# Recognition of a lipocalin-like protein by a minibinder

The target, a lipocalin-like domain-containing protein from Hyphomicrobiales, offers a site built largely of β-strands, where aliphatic side chains alternate with hydroxyl groups and a few positive charges. A binder must cover the nonpolar patches while compensating any polar groups that it takes away from water. All structures here are computed, and the binding outcomes are predictions drawn from them rather than measurements.

Target sequence: MKTRTAQAALILMLVLVSGRTFGQSLSGMTGCWISMDFNPTSLLTDASNPASAEVVREKMLLTFDQIEGTEHLVFGRIYEWDKAGTYVLGPTYQNGAFNPAANFLTFGFPKGGLDHVTRTGAGQLLYVHTKSSTKSAMAVRPLRRIECSEFREQETLLLKRQEELRQND

Starting binder, 77 residues: MSDDEEDRESVRIIKLARAVAYEATGDNRLHHVAATRNEDGIWVIYFLDPITEEQKRRIARELERDGIPHVFVDLAQ

Predicted structure:
């Protein structure tokens, strides 16, 4: 009797905890996104010297799409640009995976970089970018959902700016 | 606070966090610390590499001494 009652209470607790994350799905993270601001990217320009740290302010524009025929695989198209207007990076194409148990997207890099994306609210994500190579980087970028028509307009402007920078280089 | 002032303060906070978090190990290769100032003027300090509660308390003490309002986000779990 008490063992069954304790087991039932444990099962209910697991259901309540799972229900708190249940209903969150990859569909809440797909679509078109932009960072809410120019967010600092922390750079370690000399891994042997903590005093070499620098900060660059960058904005991010991206899409996430579920890869057709898969349950958890994601295709990302990503742009990044600095506040000073000296560069536009992208498009960067990445494949990643959604972890339904922990409710995040992850994108891995061959040299040990890792990107994590979590849902922080309705139409809100937190994108954490890391890179571990000869220079290391970390950025934390709150994202807001945008209409994909707005994404395409912003993408067009970024590609035009990218070409202008290339021609003036 | 201008962007340049915020960036300098962010670098200060990152250097402090790295120094305090890893002082006993001598590990100056801690790479994954970020510090951002939110709209309320609170510094949100992110850790992706493992960090202990004692290390967080040490960092908090230094930031409080410097009058830097802050909150920690431990992304390493």
């Amino acid at each position: 009797m008490k063992t069954r009652t304790a087991q039932a209470a444990l099962i209910l607790m697991l259901v309540l905890v799972s229900g708190r994350t249940f209903g969150q799905s990859l569909s809440g993270m797909t679509g078109c996104w932009i960072s809410m601001d120019f967010n600092p990217t922390s750079l370690l320009t000399d891994a042997s010297n903590p005093a070499s740290a620098e900060v660059v302010r960058e904005k991010m524009l991206l899409t996430f799409d579920q890869i057709e025929g898969t349950e958890h695989l994601v295709f990302g198209r990503i742009y990044e640009w600095d506040k000073a207007g000296t560069y536009v990076l992208g498009p960067t194409y990445q494949n990643g995976a959604f972890n339904p148990a922990a409710n995040f997207l992850t994108f891995g890099f061959p040299k040990g970089g890792l990107d994590h994306v979590t849902r922080t609210g309705a139409g809100q994500l937190l994108y954490v970018h890391t890179k571990s190579s000869t220079k290391s980087a970390m950025a934390v970028r709150p994202l807001r959902r945008i209409e994909c028509s707005e994404f395409r307009e912003q993408e067009t402007l970024l590609l035009k700016r990218q070409e202008e920078l290339r021609q003036n280089d | 606070m201008s962007d340049d002032e915020e960036d300098r303060e962010s670098v200060r906070i990152i250097k402090l966090a790295r120094a305090v978090a890893y002082e006993a190990t001598g590990d100056n290769r801690l790479h994954h610390v970020a510090a951002t100032r939110n709209e309320d003027g609170i510094w949100v300090i992110y850790f992706l590499d493992p960090i202990t509660e004692e290390q967080k308390r040490r960092i908090a003490r230094e930031l409080e001494r410097d009058g830097i309002p802050h909150v920690f986000v431990d992304l390493a779990q």

Each mutant is compared with the template, the best design up to that point. Residues belong to the binder unless assigned to the target.

## 1. R18L and L30P

In the R18L/L30P mutant, the binder's predicted hold on the target is stronger. R18, in the first helix, lies against target L44; leucine keeps that contact and adds target P50, plausibly a better match for two nonpolar residues. Loop position 30 makes no lasting contact before or after, but the pose shifts and the H31 backbone gains a hydrogen bond to target S136. Either substitution could be responsible, and both enter the template.

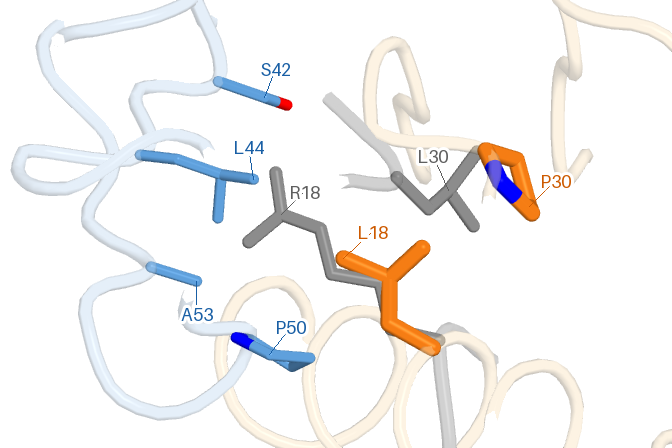
R18L and L30P near target L44, P50 and A53, with old side chains gray, new ones orange and target residues blue. These views use one predicted model apiece and draw its polar contacts as dashes; some don't hold up in repeat predictions, and the text doesn't count them.

## 2. H31R and N38H

One would expect the H31R/N38H mutant to bind more weakly than the template. H31 rests against target S136 and hydrogen-bonds to it through the backbone, whereas arginine only grazes target L44. Position 38, in the first strand, has no regular partner in either form, so the lost loop contact is the likelier cause. Neither substitution is kept.

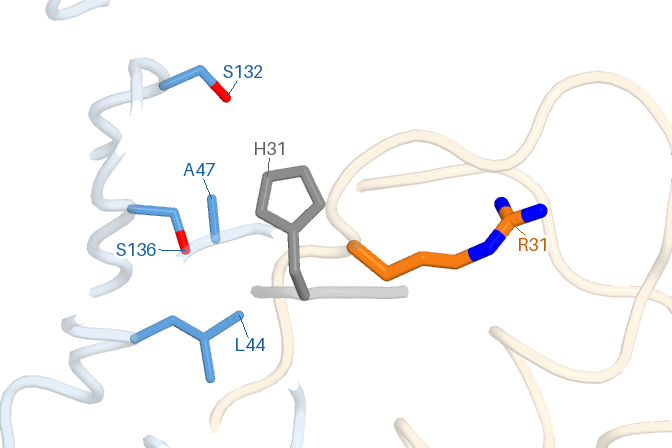
H31R beside target L44, S132 and S136.

## 3. D7F

With D7F, the binder is predicted to bind far better. D7, in the first helix, touches target V55 and forms a salt bridge with target R57. Phenylalanine gives up the charge pair but lies against both residues, probably covering the valine and the long arginine side chain more fully.

The pose also shifts, bringing S10 onto target P40 and I14 onto target S42. The gain comes even though E6 loses its own bridge to target R57 and approaches the like-charged target D37. F7 joins the template.

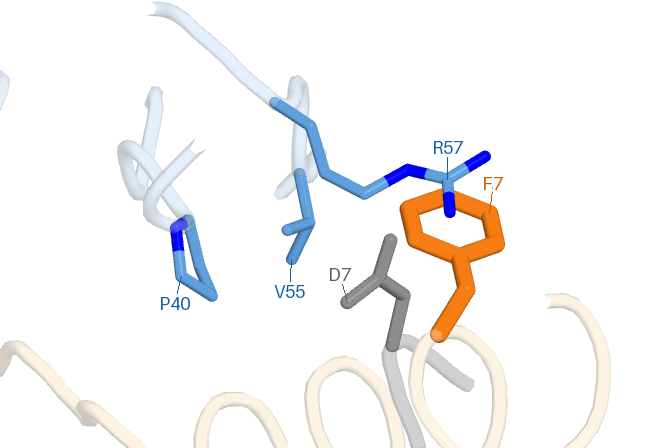
D7F with target P40, V55 and R57.

## 4. H32F

In the H32F mutant, the modelled hold is weaker. Loop residue H32 contacts target M138 and hydrogen-bonds to the backbone of target K131. Phenylalanine spreads over target S132, S136, A137 and M138 but cannot form that bond, and Y22 also loses its bond to the backbone of target A47. Broader contact apparently fails to repay these polar losses, and H32 stays.

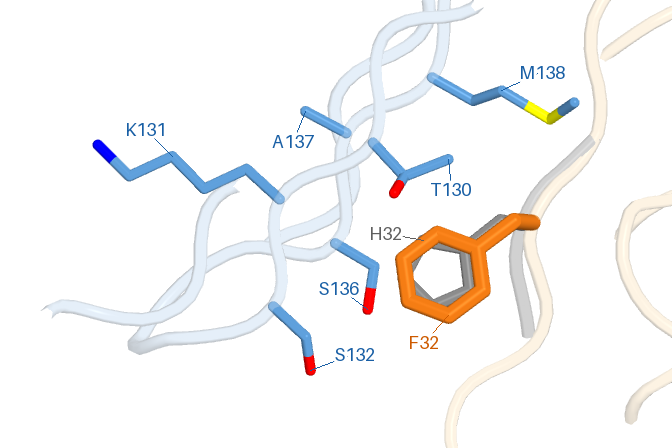
H32F among target K131, S132, S136 and M138.

## 5. D3Y and A19F

The D3Y/A19F mutant would be expected to bind far more weakly than the template. In the first helix, D3 forms salt bridges with target R57 and K83, while A19 just brushes target P50. The mutant cannot be placed reliably, so lost charge pairing and crowding at position 19 remain conjectures. The template stands.

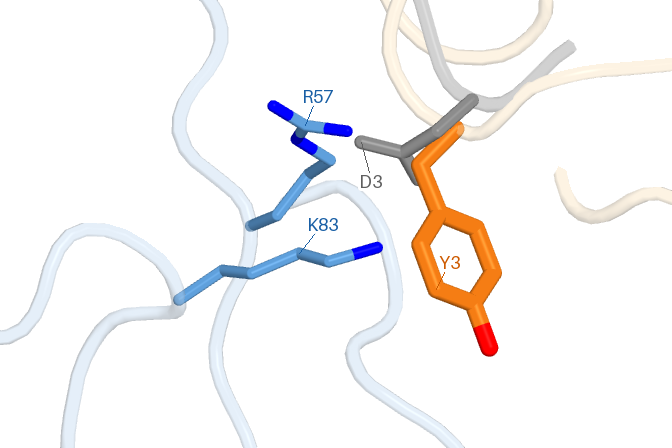
D3Y, overlaid on the template's pose, near target R57 and K83.

## 6. L18I and Y46L

As for L18I with Y46L, the binder ends up binding far worse in the prediction. L18 meets target L44, and Y46, in the second strand, covers target V140. No dependable arrangement emerges for the mutant. Isoleucine's β-branch may fit the helix poorly, or leucine may lack the reach of tyrosine. Both are set aside.

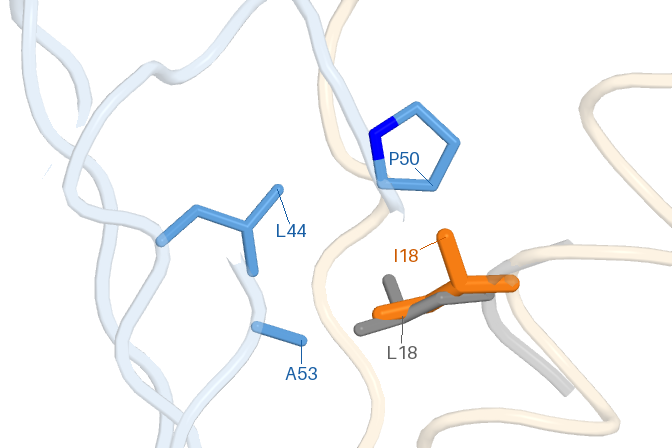
L18I, placed on the template's pose, with target L44, P50 and A53.

## 7. F7Y and L18F

In the F7Y/L18F mutant, the computed hold is far weaker. Y7 retains the contacts with target V55 and R57 and adds a hydrogen bond to the valine's backbone. F18 reaches beyond target L44 to target P50 and A53. These apparently favorable contacts do not explain the loss, and the template keeps F7 and L18.

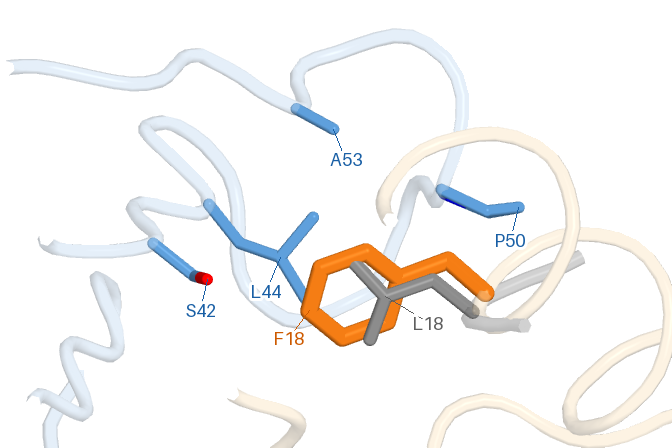
L18F with target S42, L44, P50 and A53.

## 8. T36L and L48W

One would expect T36L/L48W to bind much more weakly than the template. T36, in the first strand, hydrogen-bonds to the backbone of target V140 and touches target P142; leucine trades the bond for contact with target N39, V140 and P142. Loop residue L48 lies on target T130 and M138, and tryptophan extends to target H116 and V128 as well. The pose shifts, parting L18 from target L44 and A34 from target A139, which suggests that added bulk displaces the binder. The pair is dropped.

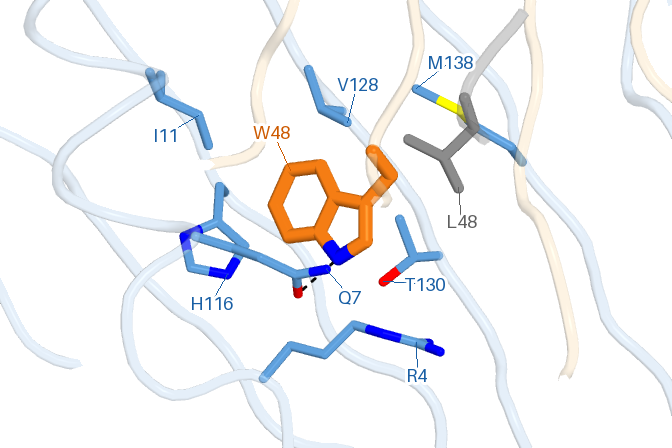
L48W near target H116, V128, T130 and M138.

## 9. D3L and L48E

With D3L and L48E, predicted binding is far worse. Leucine cannot reproduce the salt bridges from D3 to target R57 and K83, and glutamate puts a charge where L48 meets target T130 and M138. Either could be costly, but there is no trustworthy model of the complex to decide. Neither is retained.

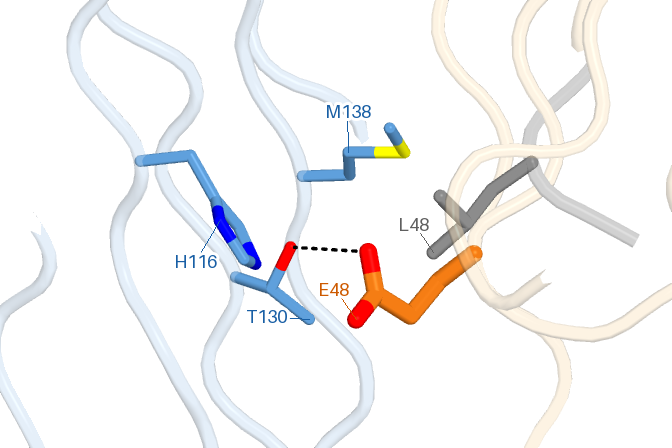
L48E, overlaid on the template's pose, with target H116, T130 and M138.

## 10. F7D and Y22R

In the F7D/Y22R mutant, the predicted grip is much weaker. D7 recovers its salt bridge with target R57, but the pose shifts and S10 leaves target P40. Y22, in the first helix, spans target L44, S48 and P50 and bonds to the backbone of target A47; arginine touches target P50 and bonds instead to the backbone of target S48. Undoing D7F probably accounts for some of the loss. The template is unchanged.

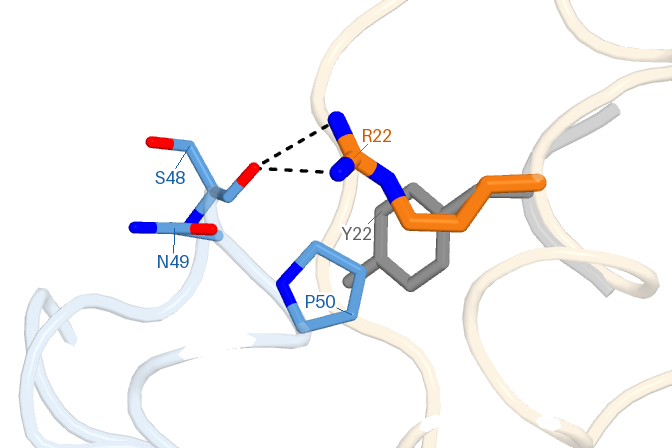
Y22R near target S48, N49 and P50, with the old binder laid onto the new pose.

## 11. S10K

S10K would be expected to bind far less tightly than the template. The small serine, in the first helix, sits against target P40. A long, charged lysine may find no room there, although the mutant yields no reliable pose to confirm this. S10 stays.

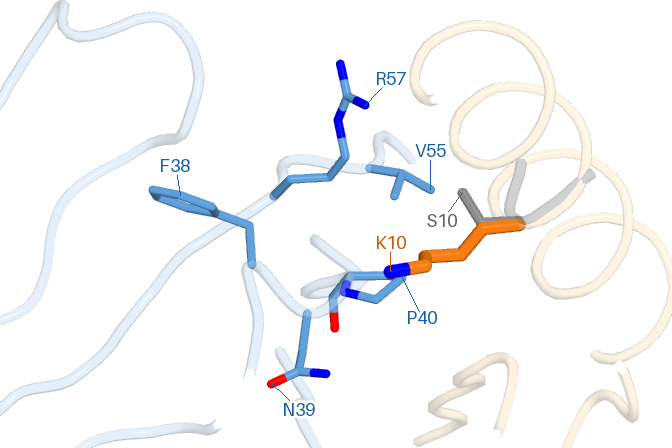
S10K, set on the template's pose, among target P40, V55 and R57.

## 12. I14S and A35L

As for I14S with A35L, computed binding ends up far worse. I14, in the first helix, rests on target S42 and V55, and strand residue A35 scarcely reaches target P40. With the mutant's placement uncertain, one can only infer that serine removes nonpolar surface or leucine crowds the strand. Both are discarded.

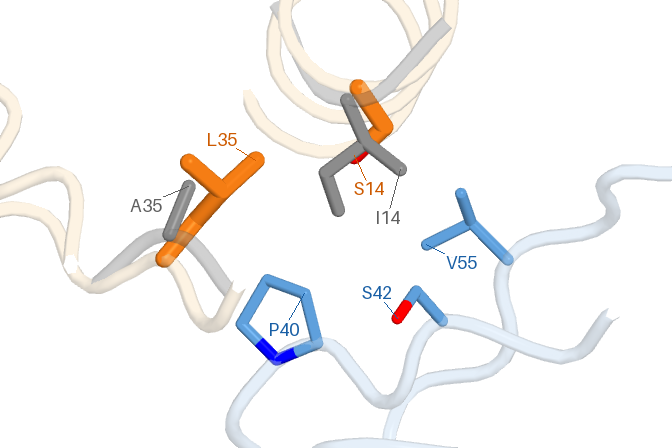
I14S and A35L, overlaid on the template's pose, with target P40, S42 and V55.

## 13. V11F and W43Y

In the V11F/W43Y mutant, the modelled hold is far weaker. Helix residue V11 contacts target V55, while W43, in the second strand, only skims target P40. No convincing complex results. Phenylalanine may be too large, or losing tryptophan may unsettle the binder's fold. The template stands.

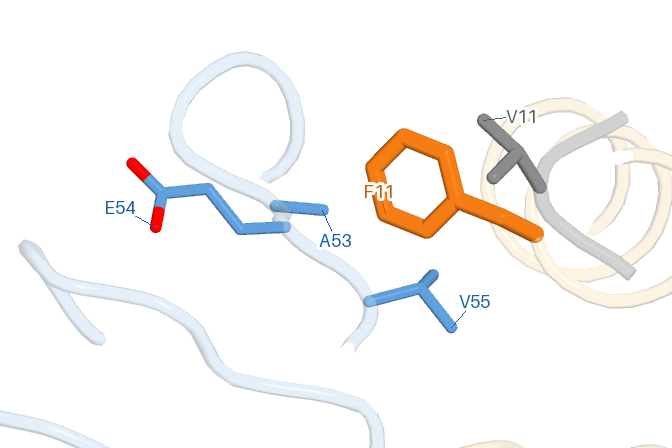
V11F, placed on the template's pose, beside target A53, E54 and V55.

## 14. T36L and L48K

One would expect T36L/L48K to bind more tightly than the template. L36 again exchanges a backbone hydrogen bond for contact with target N39, V140 and P142. K48 keeps the contact with target M138, while H32 takes over target T130 and E6 no longer sits near target D37.

Mutant 8 differs only at position 48, so lysine suits this background much better than tryptophan, perhaps because it is slender and flexible. The gain over the template cannot be assigned to either substitution alone, and both are carried forward.

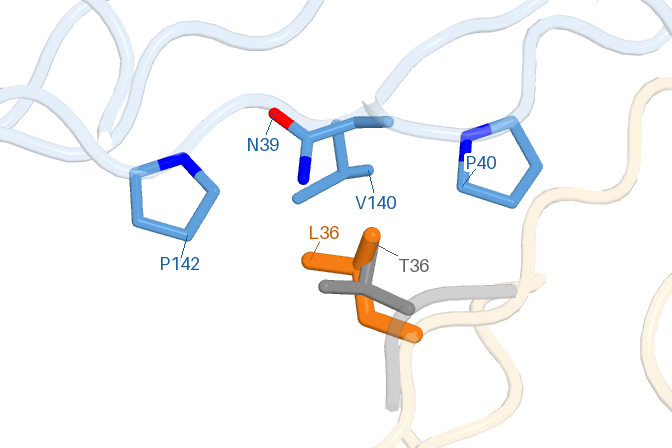
T36L with target N39, P40, V140 and P142.

## 15. S10A and Y22K

With S10A and Y22K, the binder is predicted to bind worse. Alanine preserves the contact with target P40. Lysine keeps only target P50, losing tyrosine's contacts with target L44 and S48 and its bond to the backbone of target A47. Position 22 is thus the likelier cause, and neither substitution is adopted.

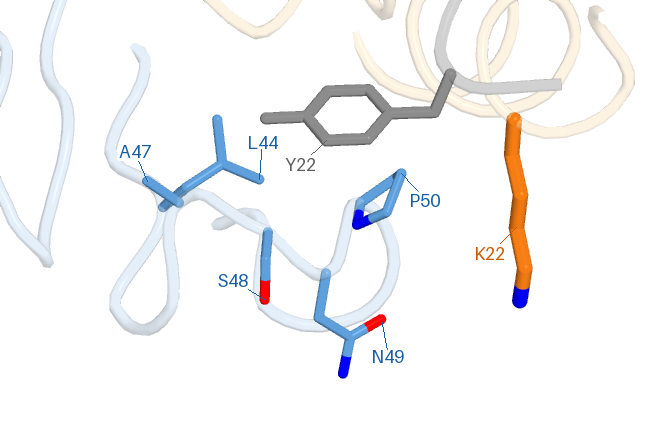
Y22K with target L44, A47, S48 and P50.

## What the target asks of a binder

The best design is mutant 14, which carries D7F, R18L, L30P, T36L and L48K and is predicted to bind far better than the start.

Final sequence: MSDDEEFRESVRIIKLALAVAYEATGDNRPHHVAALRNEDGIWVIYFKDPITEEQKRRIARELERDGIPHVFVDLAQ

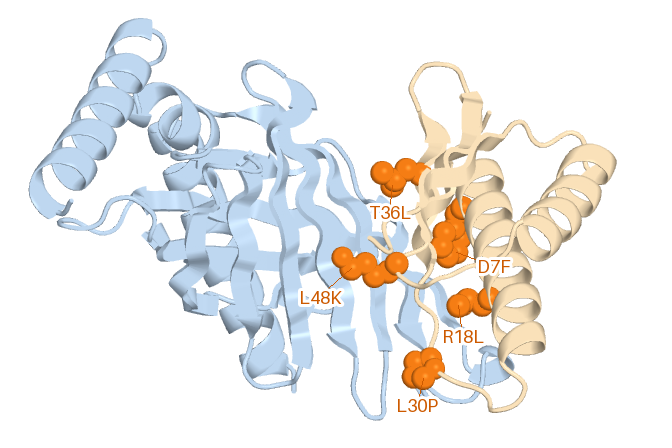
The final complex, with the target pale blue, the binder pale orange and side chains that differ from the start as orange spheres.

The predictions favor a largely nonpolar face on the first helix: F7 against target V55 and R57, aliphatic V11 and I14 around target V55, a small residue at 10 beside target P40, and L18 on target L44. Of these, phenylalanine at 7 has the most direct support. On the strands, A34, L36 and Y46 gather around target V140, with K48 nearby on target M138.

They also favor polar groups with definite partners: D3 for target R57 and K83, Y22 for the backbone of target A47, and H32 for target S132 and the backbone of target K131.

They disfavor lysine at 10, phenylalanine at 32 and tryptophan at 48. Paired substitutions warn, less conclusively, against removing the charge at 3 or replacing Y22 with a basic residue. A larger ring that touches more of this surface is no guarantee of better predicted binding.